A minibinder against a trigger factor C-terminal domain-containing protein

The target was a trigger factor C-terminal domain-containing protein from a Candidatus Moranbacteria bacterium, possibly a single domain of it.

Target sequence: MNNVEEQKSADNIQEIIVKEFGFEDLTDESQKELIERMTESVIKRVLVDAYAKLSESNRKEFEEMMENIEEVEPDSIDGFLREKLTDYDGIIQEAVSDLKKHISESTSSKE

Starting binder, 89 residues: MTREEYIEKFDELFDLLAEKIKELKEEGEDEEALIYYKMFYLIVKMAKKRFIRNGSNYTGFDVDKYMNFVKKVFSGELDLYDVFDLLDN

Predicted starting complex, target first:
């Protein structure tokens, strides 16, 4: 069984990216590299935006969870943010939308 | 770059980040500054896990770029907020 110990938060974001950008050949190495860069960019944006939206007390709890960073599991952080922020999915969608706009502008300039 | 070379670069970046976080804790830096380094550490951990699981010969995560930023923070050439300008872009 391959879904125990998965990085579910990153997988969810990557799935959204593949769908929103219409990647069709995931065996293509250039597409794989681009998808990974996009996934990393979205994760960065989501963490920063989610932290900024936490209440003062929830930020303190977040900081406690992150106390021993080497032992922190990413899916535990995702679960915490999803629990404390009712619009967490909206934060993710906004990050993907902003990335899509940025890439569209860059790609158009090459043309 | 080979998979082994990427893994070595990830591990080197972890070492630098862990050392920076430890240094800031010992200097009494507040949690607001520390939390952004810790979030960066988490991002690198997630990127390494994806790299290992996917079996790819490369990653989209630019380990050399982030290594350079961390080294500049150690030297004092950049501060914490310079790193997070990168994350916001």
């Amino acid at each position: 069984m391959n879904n125990v110990e998965e990085q579910k938060s990153a997988d969810n974001i990557q799935e959204i990216i593949v769908k929103e950008f219409g990647f069709e050949d995931l065996t293509d190495e250039s597409q794989k590299e681009l998808i990974e860069r996009m996934t990393e960019s979205v994760i960065k944006r989501v963490l920063v935006d989610a932290y900024a939206k936490l209440s003062e007390s929830n930020r303190k709890e977040f900081e406690e969870m992150m106390e021993n960073i080497e032992e922190v599991e990413p899916d535990s952080i995702d679960g915490f943010l999803r629990e404390k922020l009712t619009d967490y999915d909206g934060i993710i969608q906004e990050a993907v939308s902003d990335l899509k706009k940025h890439i569209s502008e860059s790609t158009s300039s090459k043309e | 770059m080979t998979r082994e070379e990427y893994i070595e670069k990830f591990d080197e970046l972890f070492d630098l980040l862990a050392e920076k976080i430890k240094e800031l804790k010992e200097e009494g830096e507040d949690e607001e500054a520390l939390i952004y380094y810790k979030m960066f550490y988490l991002i690198v951990k997630m990127a390494k896990k994806r790299f290992i699981r996917n079996g790819s010969n490369y990653t989209g995560f630019d380990v050399d770029k982030y290594m350079n930023f961390v080294k500049k923070v150690f030297s004092g050439e950049l501060d914490l907020y310079d790193v997070f300008d990168l994350l916001d872009n």

The target's largely helical site combined a hydrophobic patch (I43, L47, V48, Y51, F62, M66, I69, P74, I77) with acidic residues such as D11, E33, E36 and E40, and the basic K44. The binder faced it mainly with its second helix. All structures and binding outcomes here were predicted by a model, not measured.

Each step modified the running best, initially the starting binder. Substituted residues belong to the binder, and their contact partners to the target.

The first step combined I35V, M39L and K49I. I35 had packed on Y51, F62, E63 and M66, M39 on L47, Y51 and F62, and K49 had paired with E73. Computed binding went down sharply. V35 kept only Y51, L39 only F62, and I49 met P74, so thinner packing and the lost salt bridge may both have mattered.

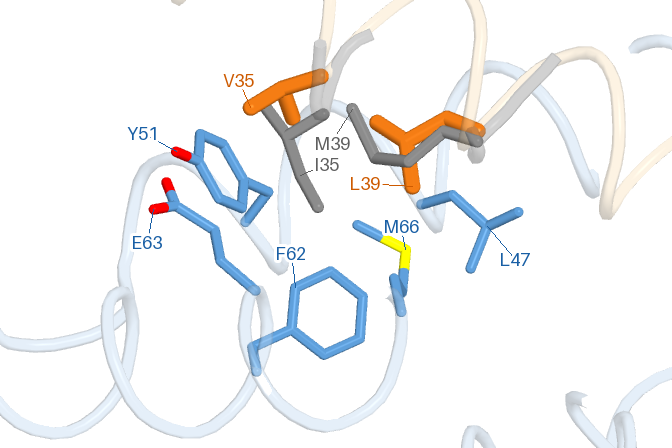
M39L and I35V near L47, Y51 and F62, with old side chains gray, new ones orange and target residues blue. Only one of the repeated predictions is pictured each time, with dashes for its possible hydrogen bonds; only those that persist from model to model count as bonds in the text.

Next came K38V, F61Y and F84L. K38 had rested on M66 and I69, F61 on E40, and F84 had grazed V48. Predicted affinity was far lower. No reliable binding arrangement emerged, and no single substitution could be blamed.

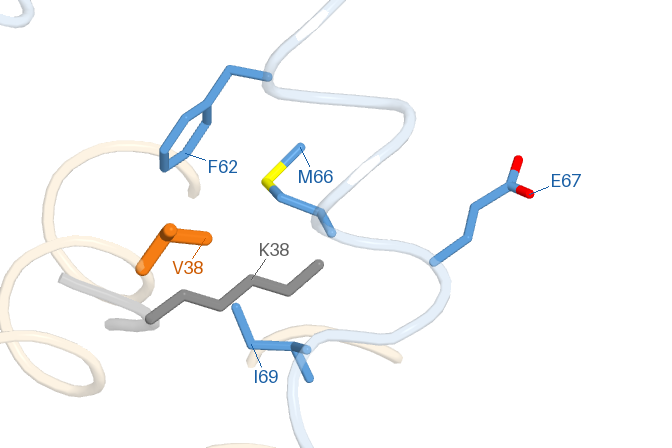
K38V with target M66, E67 and I69.

L42Y, Y58I and L86M followed. L42 had packed on L47, M66, P74 and I77, Y58 had hydrogen-bonded to E29 and leaned on E33, and L86 had brushed K44. Computed binding held about level, and the running best stayed. Y42 lost M66 but hydrogen-bonded to the P74 backbone, while I58 only grazed K32 and M86 had no steady partner. Gains and losses may have cancelled.

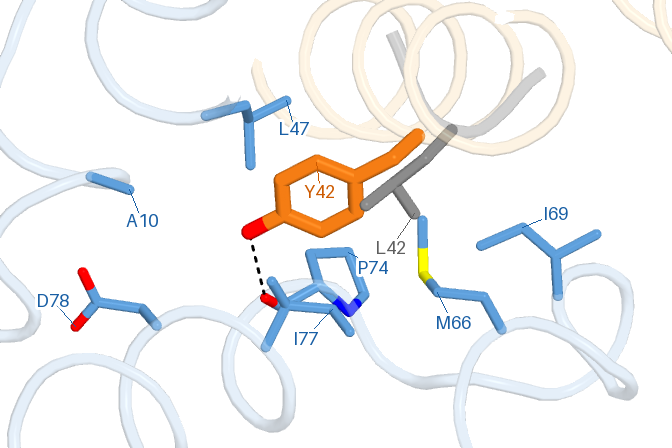
L42Y among target L47, M66, P74 and I77.

The fourth step made I35P, N54G and Y66E. I35 had sat on the hydrophobic patch, N54 had hydrogen-bonded to E36, and Y66 to E40 and K44. Predicted affinity was lower. P35 lost F62 and M66, G54 had no steady contact, and E66 paired with K44 but lay near E40. Reduced packing and charge repulsion were plausible costs.

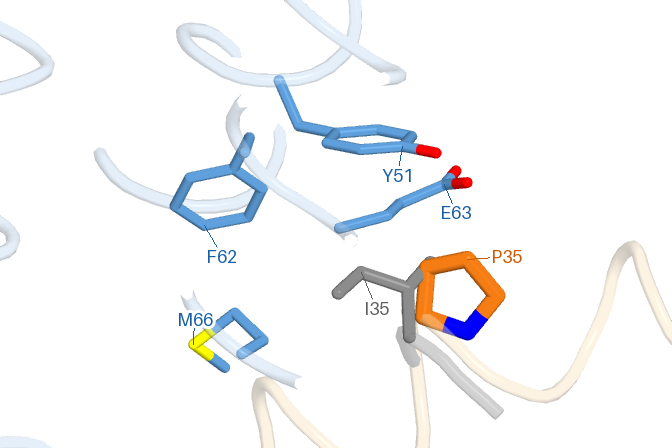
I35P beside target Y51, F62, E63 and M66.

M46Y, R50I and R53H were tried together. M46 had contacted Q7, I43 and P74, R50 had paired with E36 and packed on T39, and R53 had paired with D11. Computed binding went down steeply. The model could not place the binder with confidence, perhaps because of added bulk or lost charge pairing.

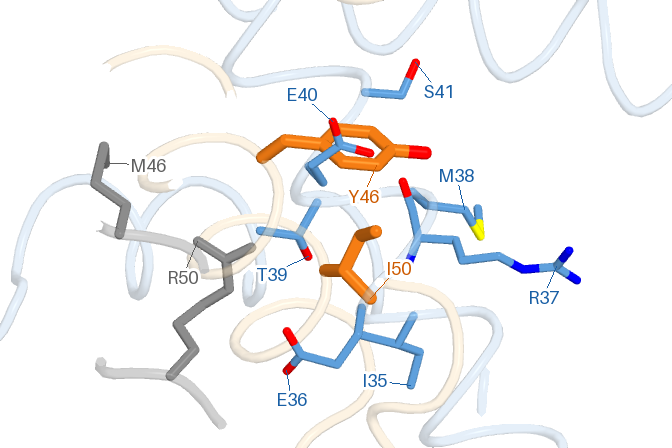
M46Y and R50I with target E36, T39 and E40.

Then came M39Y, L87H and D88A. M39 had lain against L47, Y51 and F62, and L87 against K44, while D88 had no steady partner. Predicted affinity was much lower, with no dependable complex. Tyrosine may have crowded the patch, though its effect was not isolated.

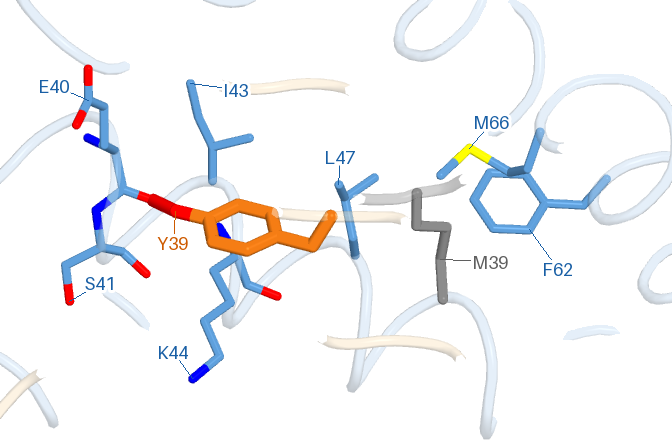
M39Y near target L47, F62 and M66.

The seventh step joined L42K, R50K and Y66F, altering the leucine on the hydrophobic patch, the partner of E36, and the tyrosine bonded to E40 and K44. Computed binding went far down, and placement was uncertain. A charge among nonpolar residues was one likely liability, and the missing hydroxyl another.

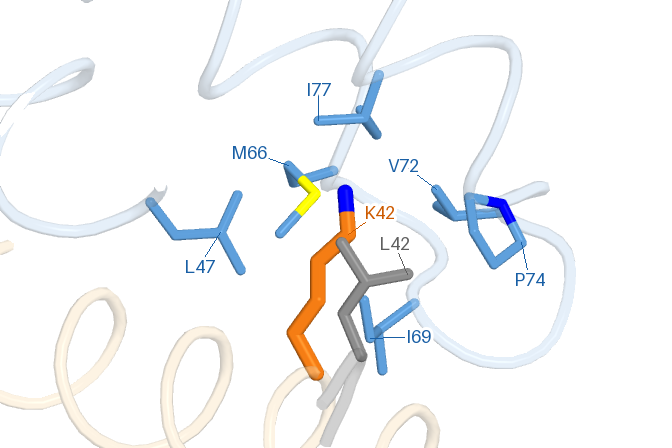
L42K among target L47, M66, P74 and I77.

R50D alone replaced the arginine that contacted E36 and T39. Predicted affinity was markedly lower. D50 merely grazed Q7, and binder M39 lost F62. A negative charge was probably unwelcome near the target's E36 and E40.

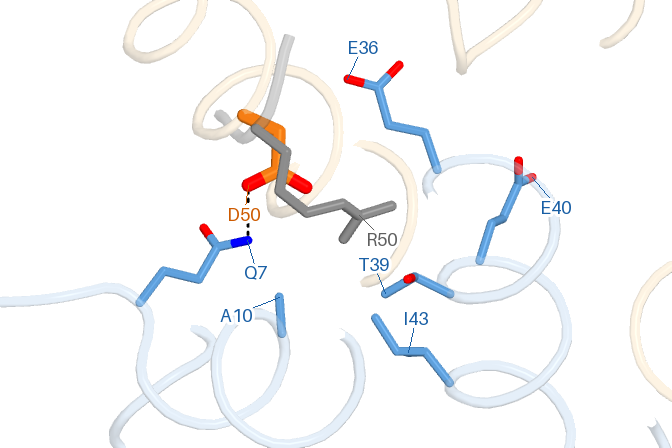
R50D with target Q7, E36, T39 and E40.

K38M changed the lysine lying on M66 and I69. Computed binding went down heavily, leaving no trustworthy arrangement. Methionine is similarly long but uncharged, which suggested that positive charge mattered near the target's E63 and E67.

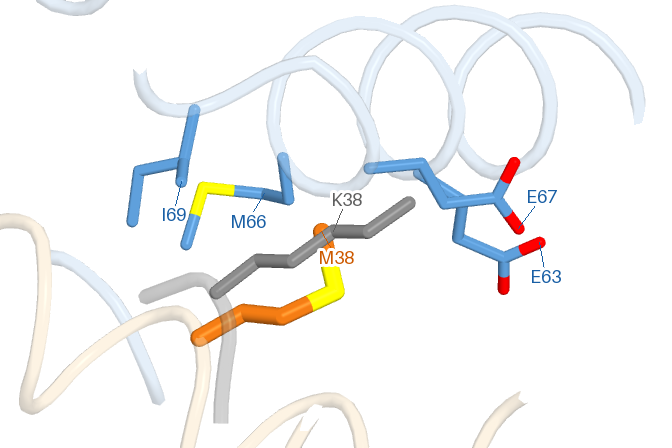
K38M beside target E63, M66, E67 and I69.

R53I replaced the arginine paired with D11. The predicted affinity was far lower, and the binder found no convincing position. A short, branched hydrocarbon cannot form that salt bridge, which was probably an important anchor.

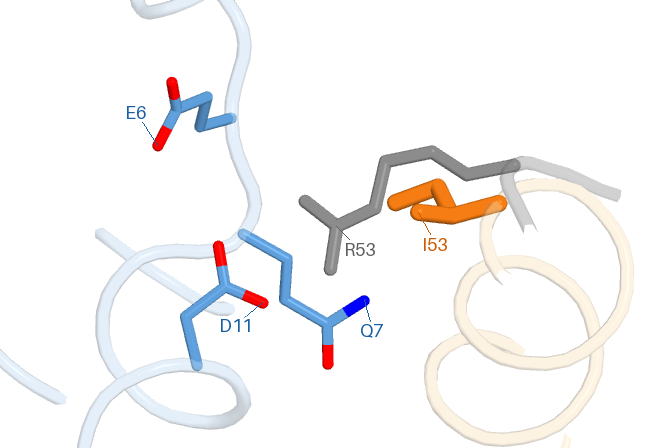
R53I near target E6, Q7 and D11.

R50Q again altered the partner of E36 and T39. Computed binding went up, and this variant became the running best. Q50 only brushed Q7 and Q14, but binder T59 now hydrogen-bonded to E36 and binder M46 packed on A10. A neutral amide perhaps allowed this adjustment without the repulsion expected of aspartate.

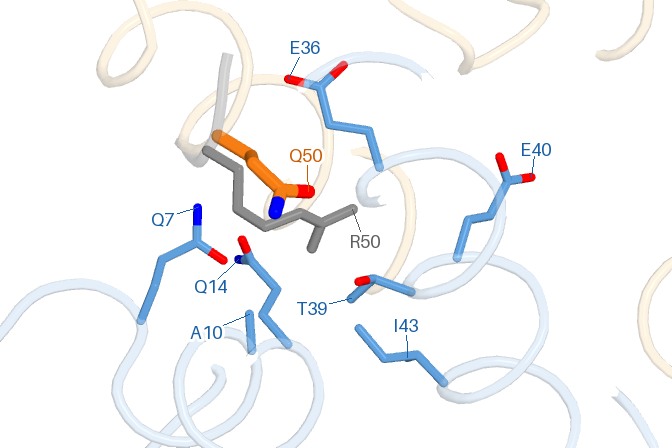
R50Q with target Q7, Q14, E36 and T39.

On that background came E31S, Q50Y and T59S. E31 had lain near the like-charged E63, Q50 had grazed Q7 and Q14, and T59 had bonded to E36. Predicted affinity was much lower. With no credible complex to inspect, the cause stayed unclear.

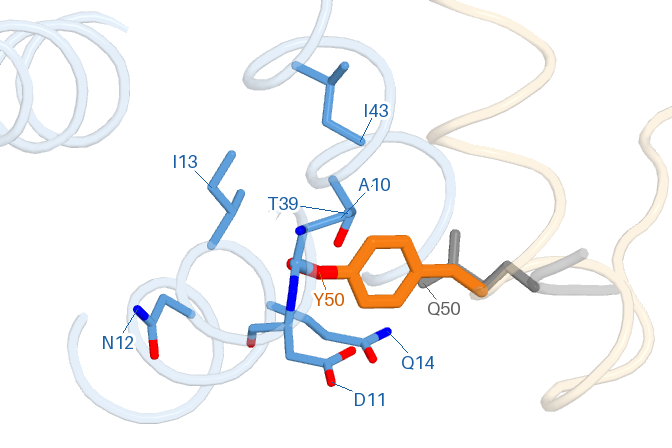
Q50Y near target D11, Q14 and T39.

I21M, K45M and G60L came next. I21 had brushed I69, K45 had hydrogen-bonded to the backbone of I69, E70 and V72, and G60 had lain close to E33, E36, R37 and E40. Computed binding went down sharply, with no secure placement. Methionine cannot reproduce lysine's bonds to backbone carbonyls, and leucine may have crowded the binder's loop.

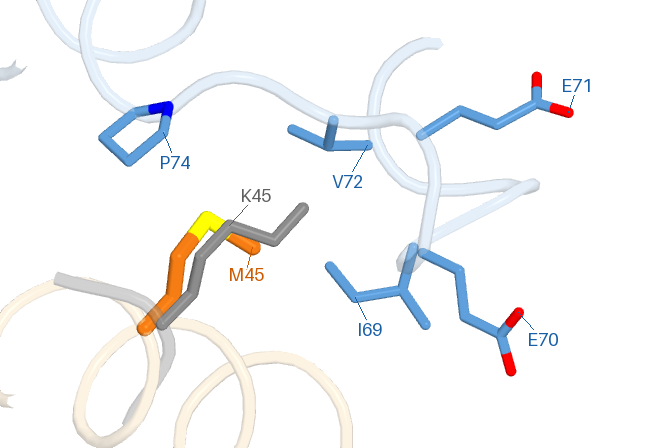
K45M beside target I69, E70, V72 and P74.

The fourteenth step combined D30N, Q50R and Y58K. D30 had no steady partner, Q50 had only light contacts, and Y58 by then just packed on E33. Predicted affinity was higher, and all three were carried into the new running best. R50 regained E36 and T39, K58 formed a salt bridge with E33, and N30 stayed unengaged. Each substitution made the binder more positive, which plausibly suited this acidic target.

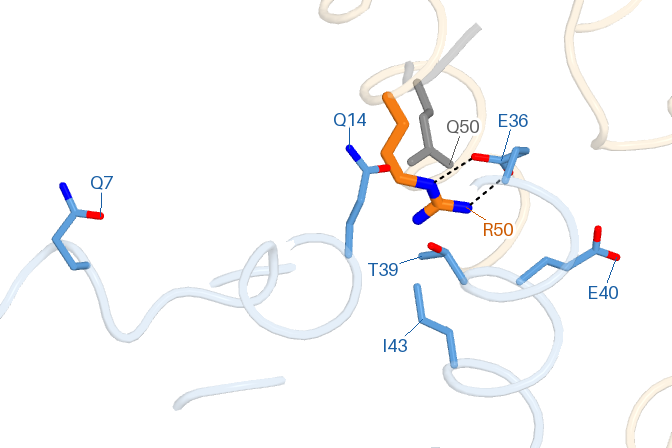
Q50R with target Q14, E36, T39 and E40.

M39P replaced the methionine then packed on L47 and F62. Computed binding went down greatly. The binder docked differently, with P39 against V48 and Y51. Proline probably disturbed the main binding helix as well as shortening the side chain.

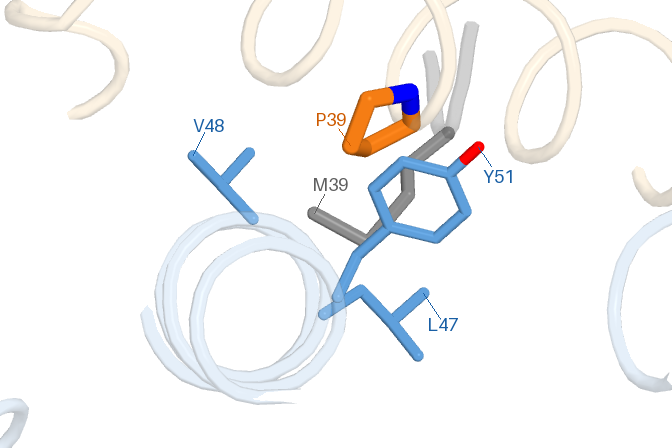
M39P with target L47, V48 and Y51.

K38R changed a lysine that packed on M66 and I69 and now also bonded to the M66 backbone. Predicted affinity was essentially unchanged, so the running best kept lysine. R38 preserved those contacts and added E67, although binder K25 lost its bond there. Together with K38M, this suggested that either long cation would serve.

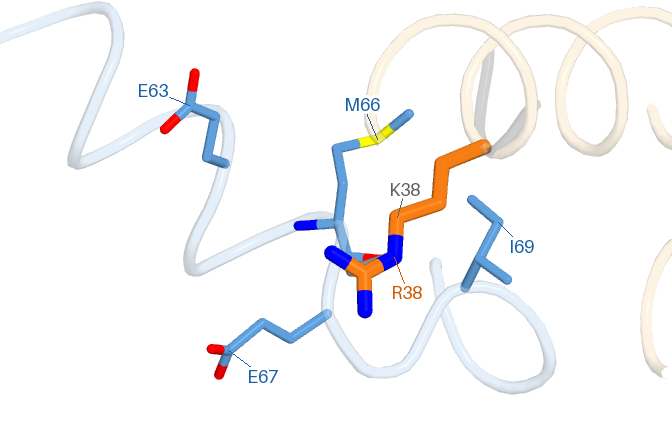
K38R beside target E63, M66, E67 and I69.

F61Y added a hydroxyl to the ring resting on E36 and E40. Computed binding went down by a wide margin. Y61 had no steady contact, and binder Y66 and L86 lost their hydrogen bonds to K44. The hydroxyl apparently did not fit, which may also have contributed in the second step.

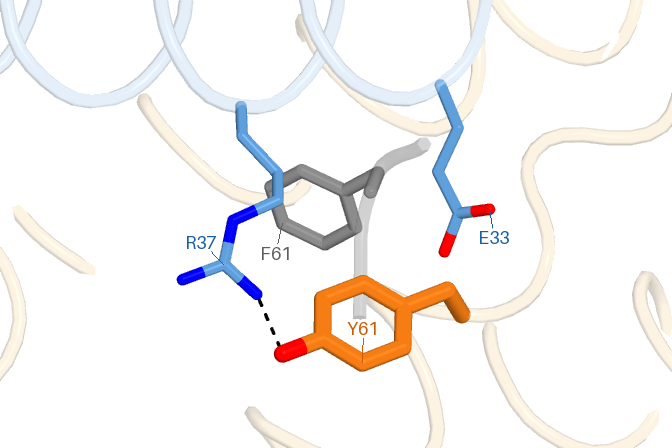
F61Y with target E33 and R37.

Y36F, T59A and L87I were then combined. Y36 had packed on V48, T59 had grazed E33 and E36, and L87 had packed on K44. Predicted affinity was lower. F36 and I87 only brushed the target, and A59 kept just a light touch on E33, suggesting a looser interface rim.

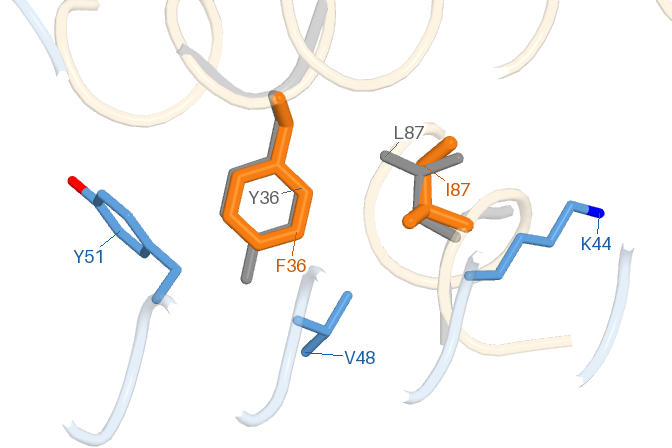
L87I and Y36F near target K44, V48 and Y51.

The best design overall came from the fourteenth step. It differed from the start only by D30N and Y58K, since position 50 had returned to arginine. Its predicted affinity was far higher than the starting binder's, and its interface was modelled with confidence.

Final sequence: MTREEYIEKFDELFDLLAEKIKELKEEGENEEALIYYKMFYLIVKMAKKRFIRNGSNKTGFDVDKYMNFVKKVFSGELDLYDVFDLLDN

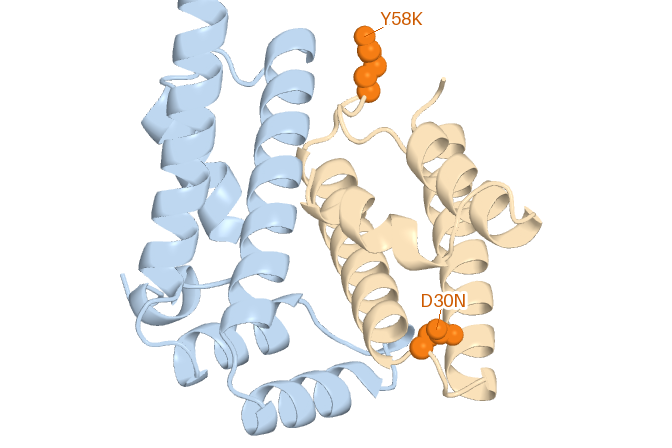
The final complex, with the target pale blue, the binder pale orange and side chains that differ from the start as orange spheres.

Against this target, the predictions favored an unbroken second helix laying I35, M39, L42, I43 and M46 on the hydrophobic patch, with cations around it. These included lysine or arginine at binder position 38, K45 against the backbone of target residues 69, 70 and 72, and R53 on D11. K49 paired with E73 and K58 with E33, though neither was tested alone. Binder position 50 accepted arginine or glutamine. Outside that helix, the predictions favored phenylalanine at 61, and the best design retained Y66 and L87 against target K44.

The predictions disfavored aspartate at binder position 50, replacing the cations at 38 or 53 with nonpolar residues, proline at 39 and tyrosine at 61. Less certainly, because they came with other substitutions, they also argued against shrinking position 35, putting a charge at 42 or adding bulk at 60.